The starting design is an 85-residue minibinder directed at a DUF4183 domain-containing protein.

Target sequence: MAYVKDYDLYIRQKVGPSLPGTGLGNVTLEILGGADGINKIFQLSAPANFLQLYKNGLFMTPGPDYDYVFDGSTITFNEPPGAGAVITALCWRV

Starting design: GYLEVLFPANRDVRRNFLAMEFFYELAQRLNFDVEPEPLPDGSVILRAAPKSPADEPYVSEFKRRFVAFAHERGIPFVEYDEDDD

Modelled complex:
């Protein structure tokens, strides 16, 4: 039996100075079309410095040996998403 | 001080996005800087720190407002007291 678990936000007030992050700025969300069971290639509307990708609510793992590769503009799945799959991209840009 | 929120990967990605947008909006309102740290496992850490010493007293107000937002939207969360870093 597979478990689907909702994860809580973890909210902390910290003492001392915050360390610098990644230098990334805002986040945007984009729904990508074109999932037809054949197409592996999806384009962002604009280049992004970092990407978090979901297929039908499942987080996708980057890497040529995992779910997809990303070059800053183009997402190439290793296996074509099934027809009607909802592809959601969270994008960070400097 | 500063506020740190960890957003784990979630099936409801739009919910996480809305909460992150509110985090950025609140930071602007209270004159805080945001330092995002998105991770390859799908989690995101957002840190909000006051821009000046005059803003320092508002770190706990930031936390209070963000917690209220999460509560009002039915977003589950856990609060932690500061441990030494």
């Amino acid at each position: 039996m597979a478990y689907v678990k909702d994860y809580d936000l973890y909210i902390r007030q910290k003492v001392g100075p915050s360390l610098p992050g990644t230098g990334l700025g805002n986040v945007t969300l984009e729904i990508l079309g074109g999932a037809d069971g054949i197409n592996k290639i999806f384009q962002l509307s604009a280049p992004a410095n970092f990407l978090q990708l979901y297929k039908n609510g499942l987080f996708m793992t980057p890497g040529p040996d995992y779910d997809y590769v990303f070059d800053g503009s183009t997402i190439t799945f290793n296996e074509p998403p099934g027809a009607g799959a909802v592809i959601t991209a969270l994008c960070w840009r400097v | 001080g500063y506020l740190e929120v960890l957003f784990p990967a979630n099936r409801d990605v739009r919910r996480n996005f809305l909460a992150m947008e509110f985090f950025y909006e609140l930071a602007q309102r209270l004159n805080f800087d945001v330092e995002p740290e998105p991770l390859p496992d799908g989690s995101v850490i957002l840190r909000a720190a006051p821009k000046s010493p005059a803003d320092e007293p508002y770190v706990s107000e930031f936390k209070r407002r963000f917690v209220a937002f999460a509560h009002e939207r039915g977003i589950p969360f856990v609060e932690y007291d500061e441990d030494d870093d």

The binder's first and fourth strands form backbone hydrogen bonds with the target strand that begins at Leu9. Its first helix lies against target Val27, Leu29 and Leu90, and its second strand crosses target Leu24, Phe50 and Trp92. All structures and binding effects described here are computed, not measured. Each design is compared with the reference, the best design so far, and a substitution is kept only if it becomes part of a new reference.

Changing Val13 to Thr, in the binder's first helix, gives a predicted loss. Valine meets target Tyr54, Thr88 and Leu90, whereas threonine no longer reaches Thr88. The side chains are similar in size, so the cost may come from putting a hydroxyl against a largely nonpolar patch.

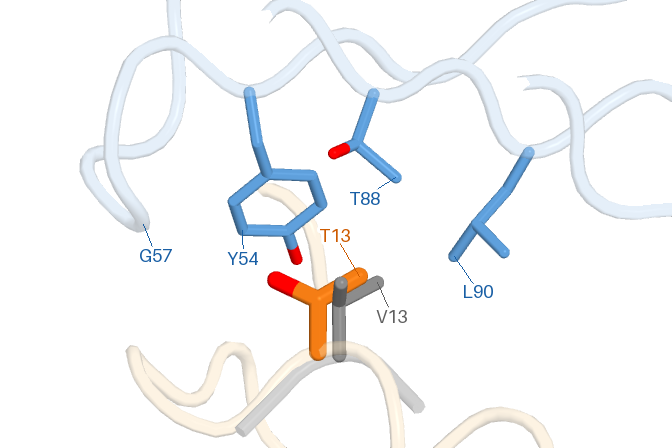
Val13 to Thr near target Tyr54, Thr88 and Leu90, with the old side chain gray, the new one orange and target residues blue. The close-ups each come from a single predicted structure, whose polar contacts are dashed; the description keeps to bonds found in a majority of the models.

With Glu82 to Gln, computed binding is essentially unchanged. This loop glutamate rests against target Lys14 and hydrogen bonds to the backbone of Val15, while glutamine only grazes Lys14. Neither the charge nor that bond appears important.

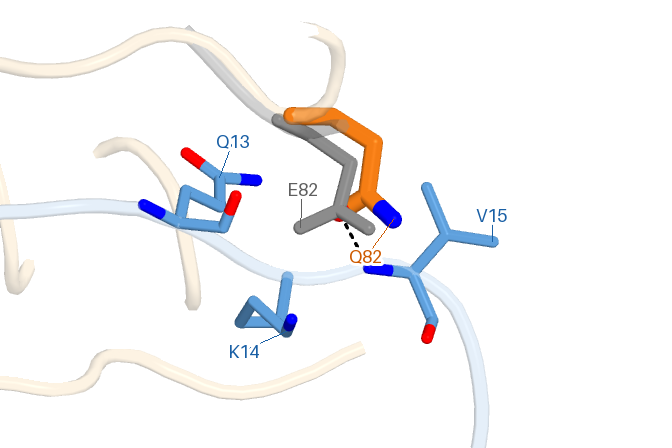
Glu82 to Gln beside target Gln13, Lys14 and Val15.

Substituting Tyr24 to Phe in the first helix lowers computed binding. The ring still meets target Gly25 and Asn26 and adds Leu24, Val27 and Trp92, but it cannot make tyrosine's hydrogen bond to the Gly25 backbone. Wider contact apparently does not make up for the missing hydroxyl.

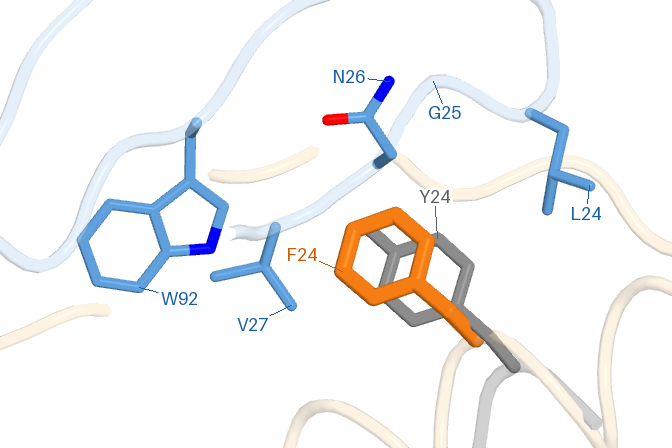
Tyr24 to Phe among target Leu24, Gly25, Asn26, Val27 and Trp92.

The design carrying Val13 to Ser is predicted to bind much more weakly. Serine keeps target Tyr54 but loses both Thr88 and Leu90. The order of valine, threonine and serine suggests that each methyl group removed costs useful nonpolar packing.

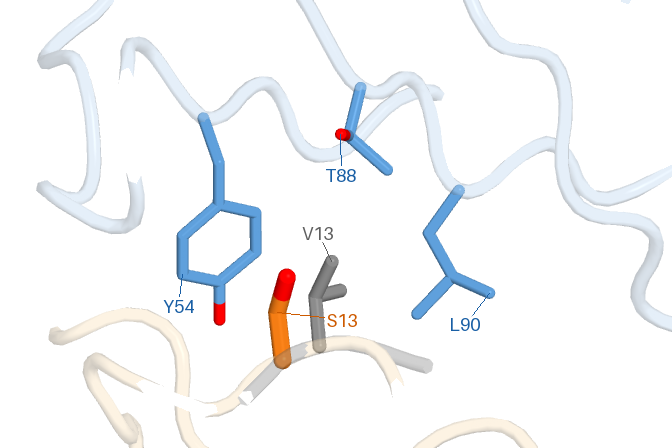
Val13 to Ser near target Tyr54, Thr88 and Leu90.

Together, Pro38 to His, Pro40 to Tyr and Pro76 to Thr produce a large predicted loss. In the reference, Pro38 of the second strand sits against target Leu24, Phe50 and Trp92. Of the loop prolines, Pro40 skims target Phe59 and Pro62, and Pro76 pairs its backbone with target Leu9. Removing prolines may loosen the binder, but the complex cannot be modelled reliably and no single substitution can be blamed.

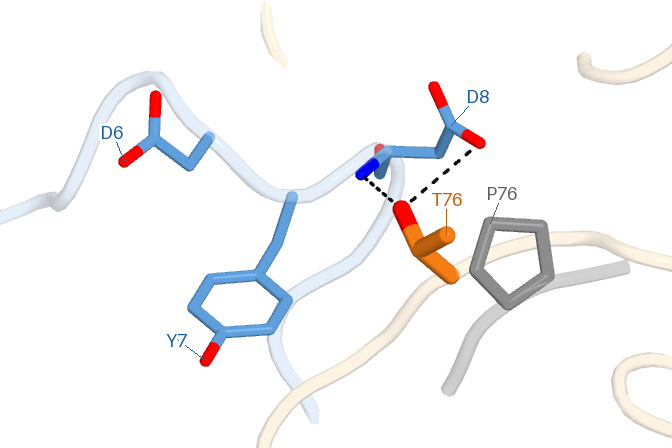
Pro76 to Thr near target Asp6, Tyr7 and Asp8.

In the fourth strand, Phe77 to Tyr, Val78 to Arg and Tyr80 to Leu bring a predicted gain. Tyr77 retains the contacts with target Leu9 and Ile11. Arg78 adds packing against target Tyr7 and Tyr10, plausibly because its long side chain lies well along aromatic rings. Leu80 keeps target Arg12 and adds Tyr3 and Tyr10. The backbone pairing survives, and the credit belongs to the set. This design becomes the reference.

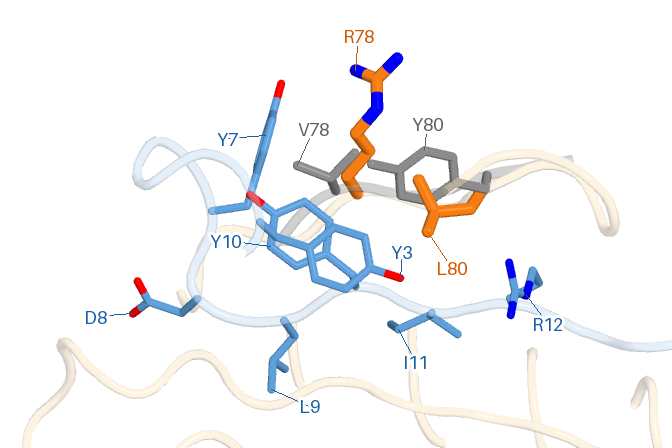
Val78 to Arg and Tyr80 to Leu with target Tyr3 and the stretch from Tyr7 to Arg12.

Gln28 to Asp, in the first helix, leaves computed binding about level. Both side chains touch target Leu24, so the position seems to tolerate a shorter, charged residue.

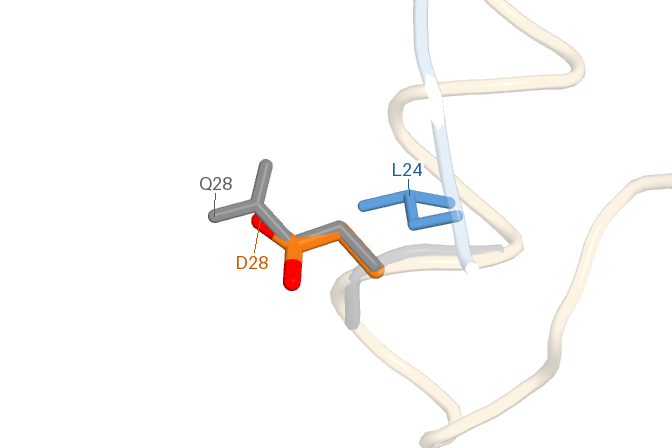
Gln28 to Asp beside target Leu24.

Computed binding falls sharply with Tyr24 to Thr. In the current reference, tyrosine spans target Leu24 through Val27 and reaches Trp92, of which threonine keeps only Trp92. The binder's second strand also loses its hold on target Gly23. Given the phenylalanine result, this site seems best served by a large ring and a hydroxyl together.

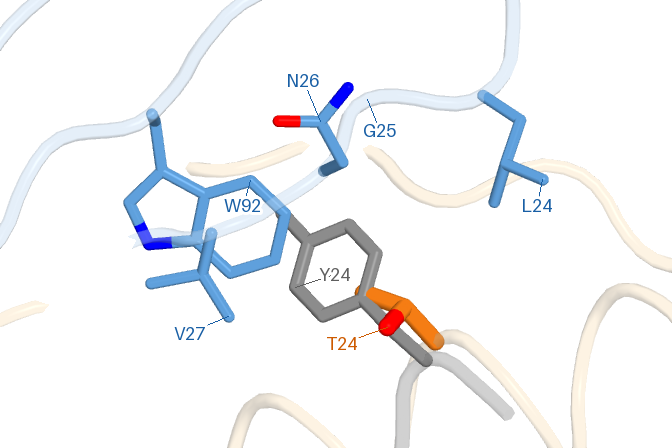
Tyr24 to Thr among target Leu24, Gly25, Asn26, Val27 and Trp92.

Val34 to Met, in the second strand, results in a predicted loss. The backbone pairing with target Gly23 remains, joined by a hydrogen bond to Thr22 and packing against Leu24. These contacts do not explain the outcome, though valine's stronger preference for strands might contribute.

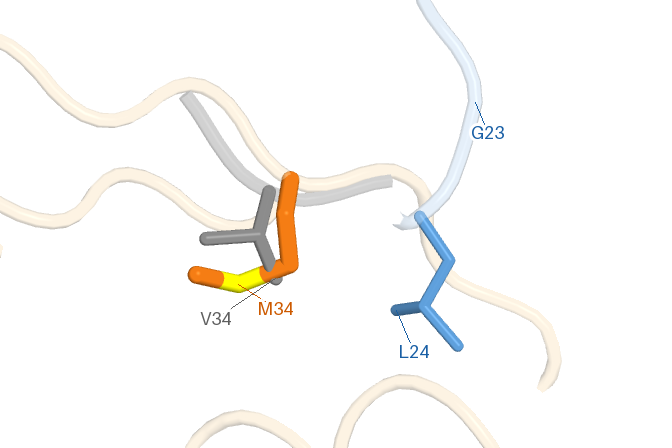
Val34 to Met next to target Gly23 and Leu24.

With Ala27 to Val, the binder is predicted to bind more weakly. Either residue only brushes target Leu24, but binder Tyr24, a helical turn away, loses contact with target Leu24 and Trp92. The branched side chain may crowd its neighbor out of position.

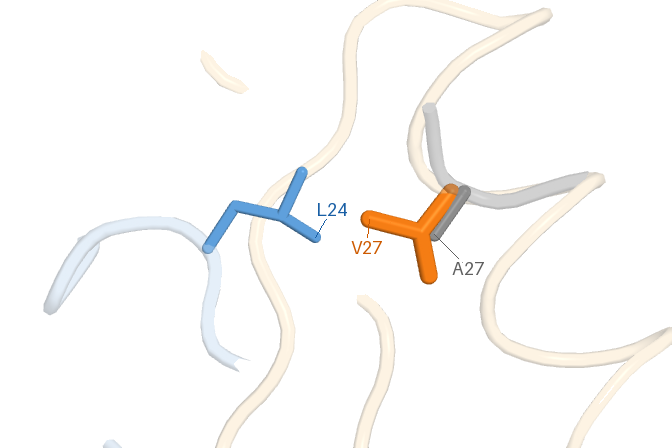
Ala27 to Val beside target Leu24.

Computed binding goes up with Asp41 to Ser. This loop position has only glancing contact with target Phe59 before and after, while binder Val5 gains contact with target Leu9. The local contacts offer no clear reason, although shedding a charge near an aromatic ring could help. Ser41 joins the reference.

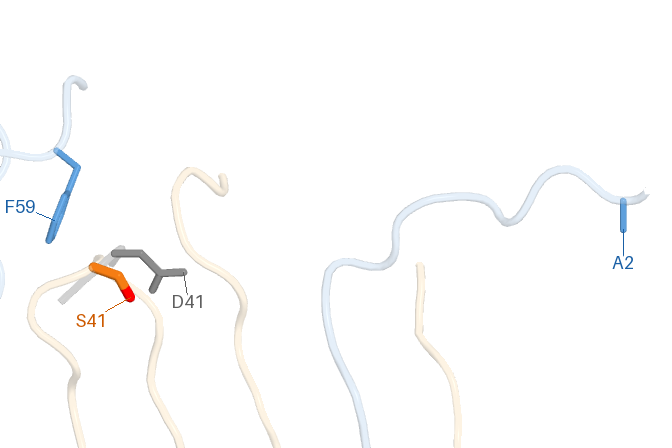
Asp41 to Ser with target Ala2 and Phe59.

A large predicted loss follows Pro36 to Gly. Proline, in the second strand, fits against target Phe50, Trp92 and Val94. Glycine gives up all of these and gains a backbone hydrogen bond with target Leu24. That bond is probably a poor exchange for a rigid, nonpolar ring against aromatic side chains.

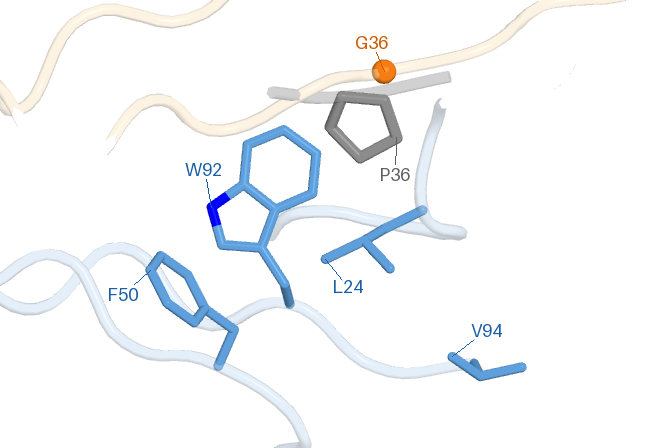
Pro36 to Gly near target Leu24, Phe50, Trp92 and Val94.

Combining Gln28 to Ser, Val44 to Leu and Phe66 to Met sends computed binding down. Ser28 has little contact with target Leu24. Leu44, in the third strand, still meets target Trp92, but binder Pro38 loses Trp92 and Gln52. In the second helix, Met66 gives up phenylalanine's packing against target Leu9 and Ile11. Any of these changes could contribute.

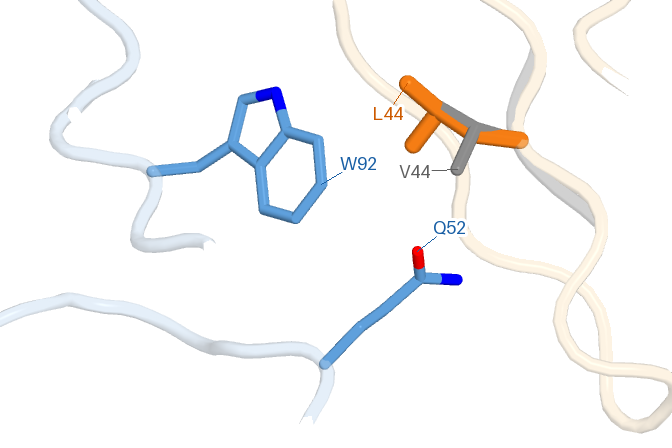
Val44 to Leu beside target Gln52 and Trp92.

The design with Val5 to Leu, Glu21 to Ala and Pro40 to Ser is predicted to bind far more weakly. In the reference, Val5 of the first strand meets target Leu9 and Ile11, while Glu21 in the first helix and Pro40 lie at the margins, near target Val27 and Phe59 respectively. Leucine might overfill the space at position 5, but no dependable pose emerges and the cause remains open.

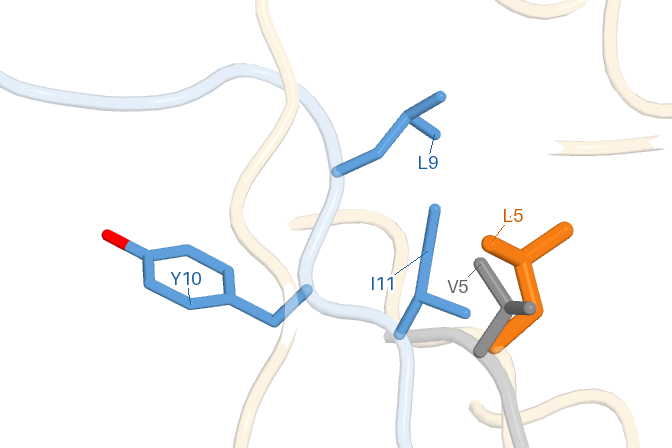
Val5 to Leu near target Leu9, Tyr10 and Ile11, with the variant laid onto the earlier design's pose.

Phe66 to Gln, made alone, leads to a predicted loss. The ring's packing against target Leu9 and Ile11 dwindles to a light touch, and binder Ile75 also leaves Leu9. A polar amide is probably ill suited to this hydrophobic cluster.

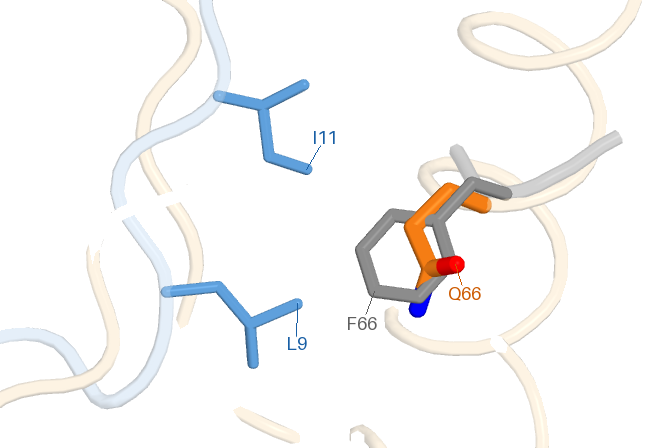
Phe66 to Gln beside target Leu9 and Ile11.

Computed binding drops steeply with Ser41 to His, Ala70 to Val and Asp85 to Arg. All remain peripheral: His41 near target Phe59, Val70 of the second helix near target Leu9 and Ile11, and the terminal Arg85 near target Arg12. Elsewhere, binder Arg11 loses its salt bridge to target Asp8 and its hydrogen bond to the Tyr7 backbone. The effect may be indirect and cannot be assigned to one substitution.

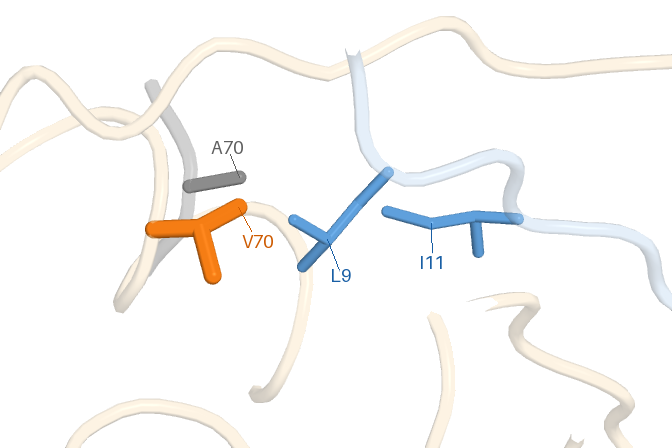
Ala70 to Val near target Leu9 and Ile11.

Phe17 to Val, Tyr24 to Phe and Asp33 to Ala together cause a large predicted loss. Val17 abandons the patch formed by target Val27, Thr28, Leu29 and Leu90. Phe24 moves onto much of that patch and leaves target Leu24 through Asn26, while Ala33 in the second strand lets go of target Gly23. The first helix appears to settle differently, though the separate contributions are unknown.

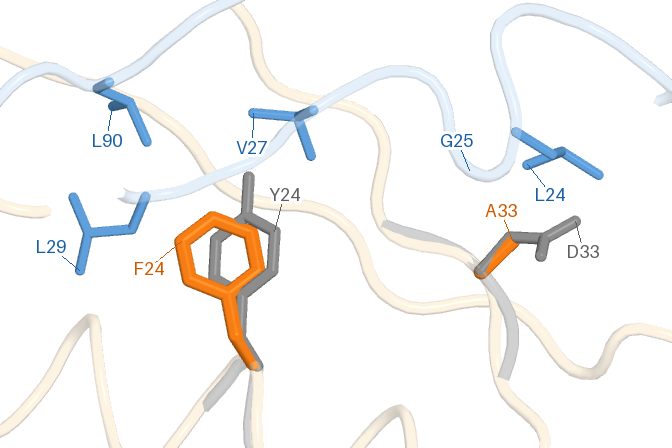
Tyr24 to Phe and Asp33 to Ala with target Leu24, Gly25, Val27, Leu29 and Leu90, the old binder laid onto the new pose.

With Phe7 to Tyr in the first strand, computed binding goes down substantially. The ring still meets target Leu9, but the pose shifts, and binder Gly1, Arg11 and Met20 lose contacts with target Ser18, Tyr7 and Leu90 respectively. There may be no room or partner for a hydroxyl in this nonpolar setting.

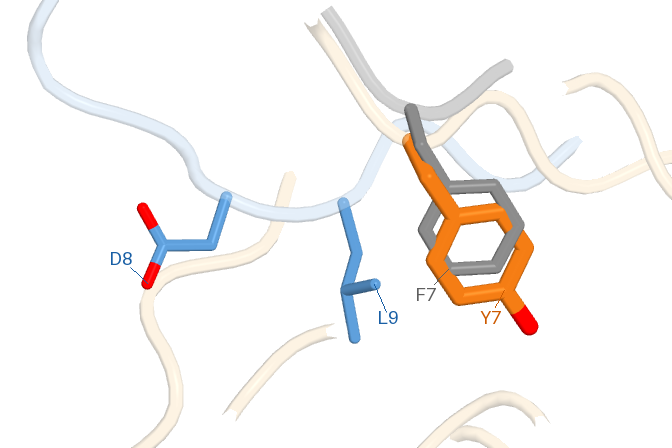
Phe7 to Tyr beside target Asp8 and Leu9.

The best design overall carries Asp41 to Ser, Phe77 to Tyr, Val78 to Arg and Tyr80 to Leu. It is predicted to bind far more tightly than the starting design, with a confidently modelled interface.

Final design: GYLEVLFPANRDVRRNFLAMEFFYELAQRLNFDVEPEPLPSGSVILRAAPKSPADEPYVSEFKRRFVAFAHERGIPYRELDEDDD

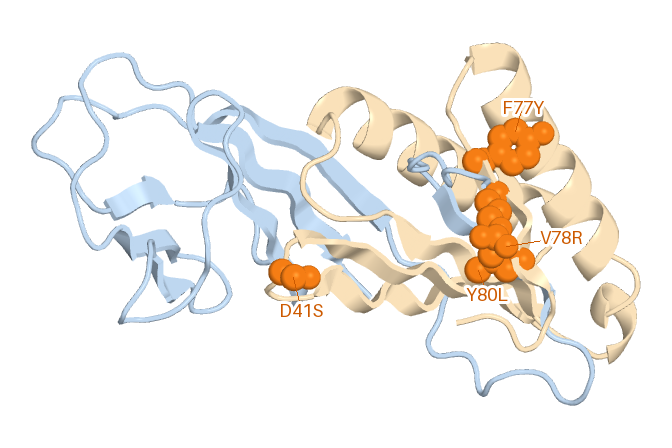
The final complex, with the target pale blue, the binder pale orange and the side chains that differ from the start as orange spheres.

For this target, the predictions favor a binder whose first and fourth strands pair with the target's Leu9 strand and whose nonpolar side chains, including Val5, Phe7 and Phe66, cover target Leu9 and Ile11. They favor Tyr77, Arg78 and Leu80 as a set along that strand, and serine over aspartate at binder position 41. The first helix does best with nonpolar Val13 against target Tyr54, a full tyrosine at position 24 and a small alanine at 27, and its Phe17 covers target Val27, Leu29 and Leu90. In the second strand, Val34 is preferred to methionine, and the rings of Pro36 and Pro38 rest against target Phe50 and Trp92. Binder positions 28 and 82 tolerate the polar exchanges tried singly. The changes to avoid are added polarity at binder positions 7, 13 and 66, extra bulk at 27, and removal of the rings at 24 and 36.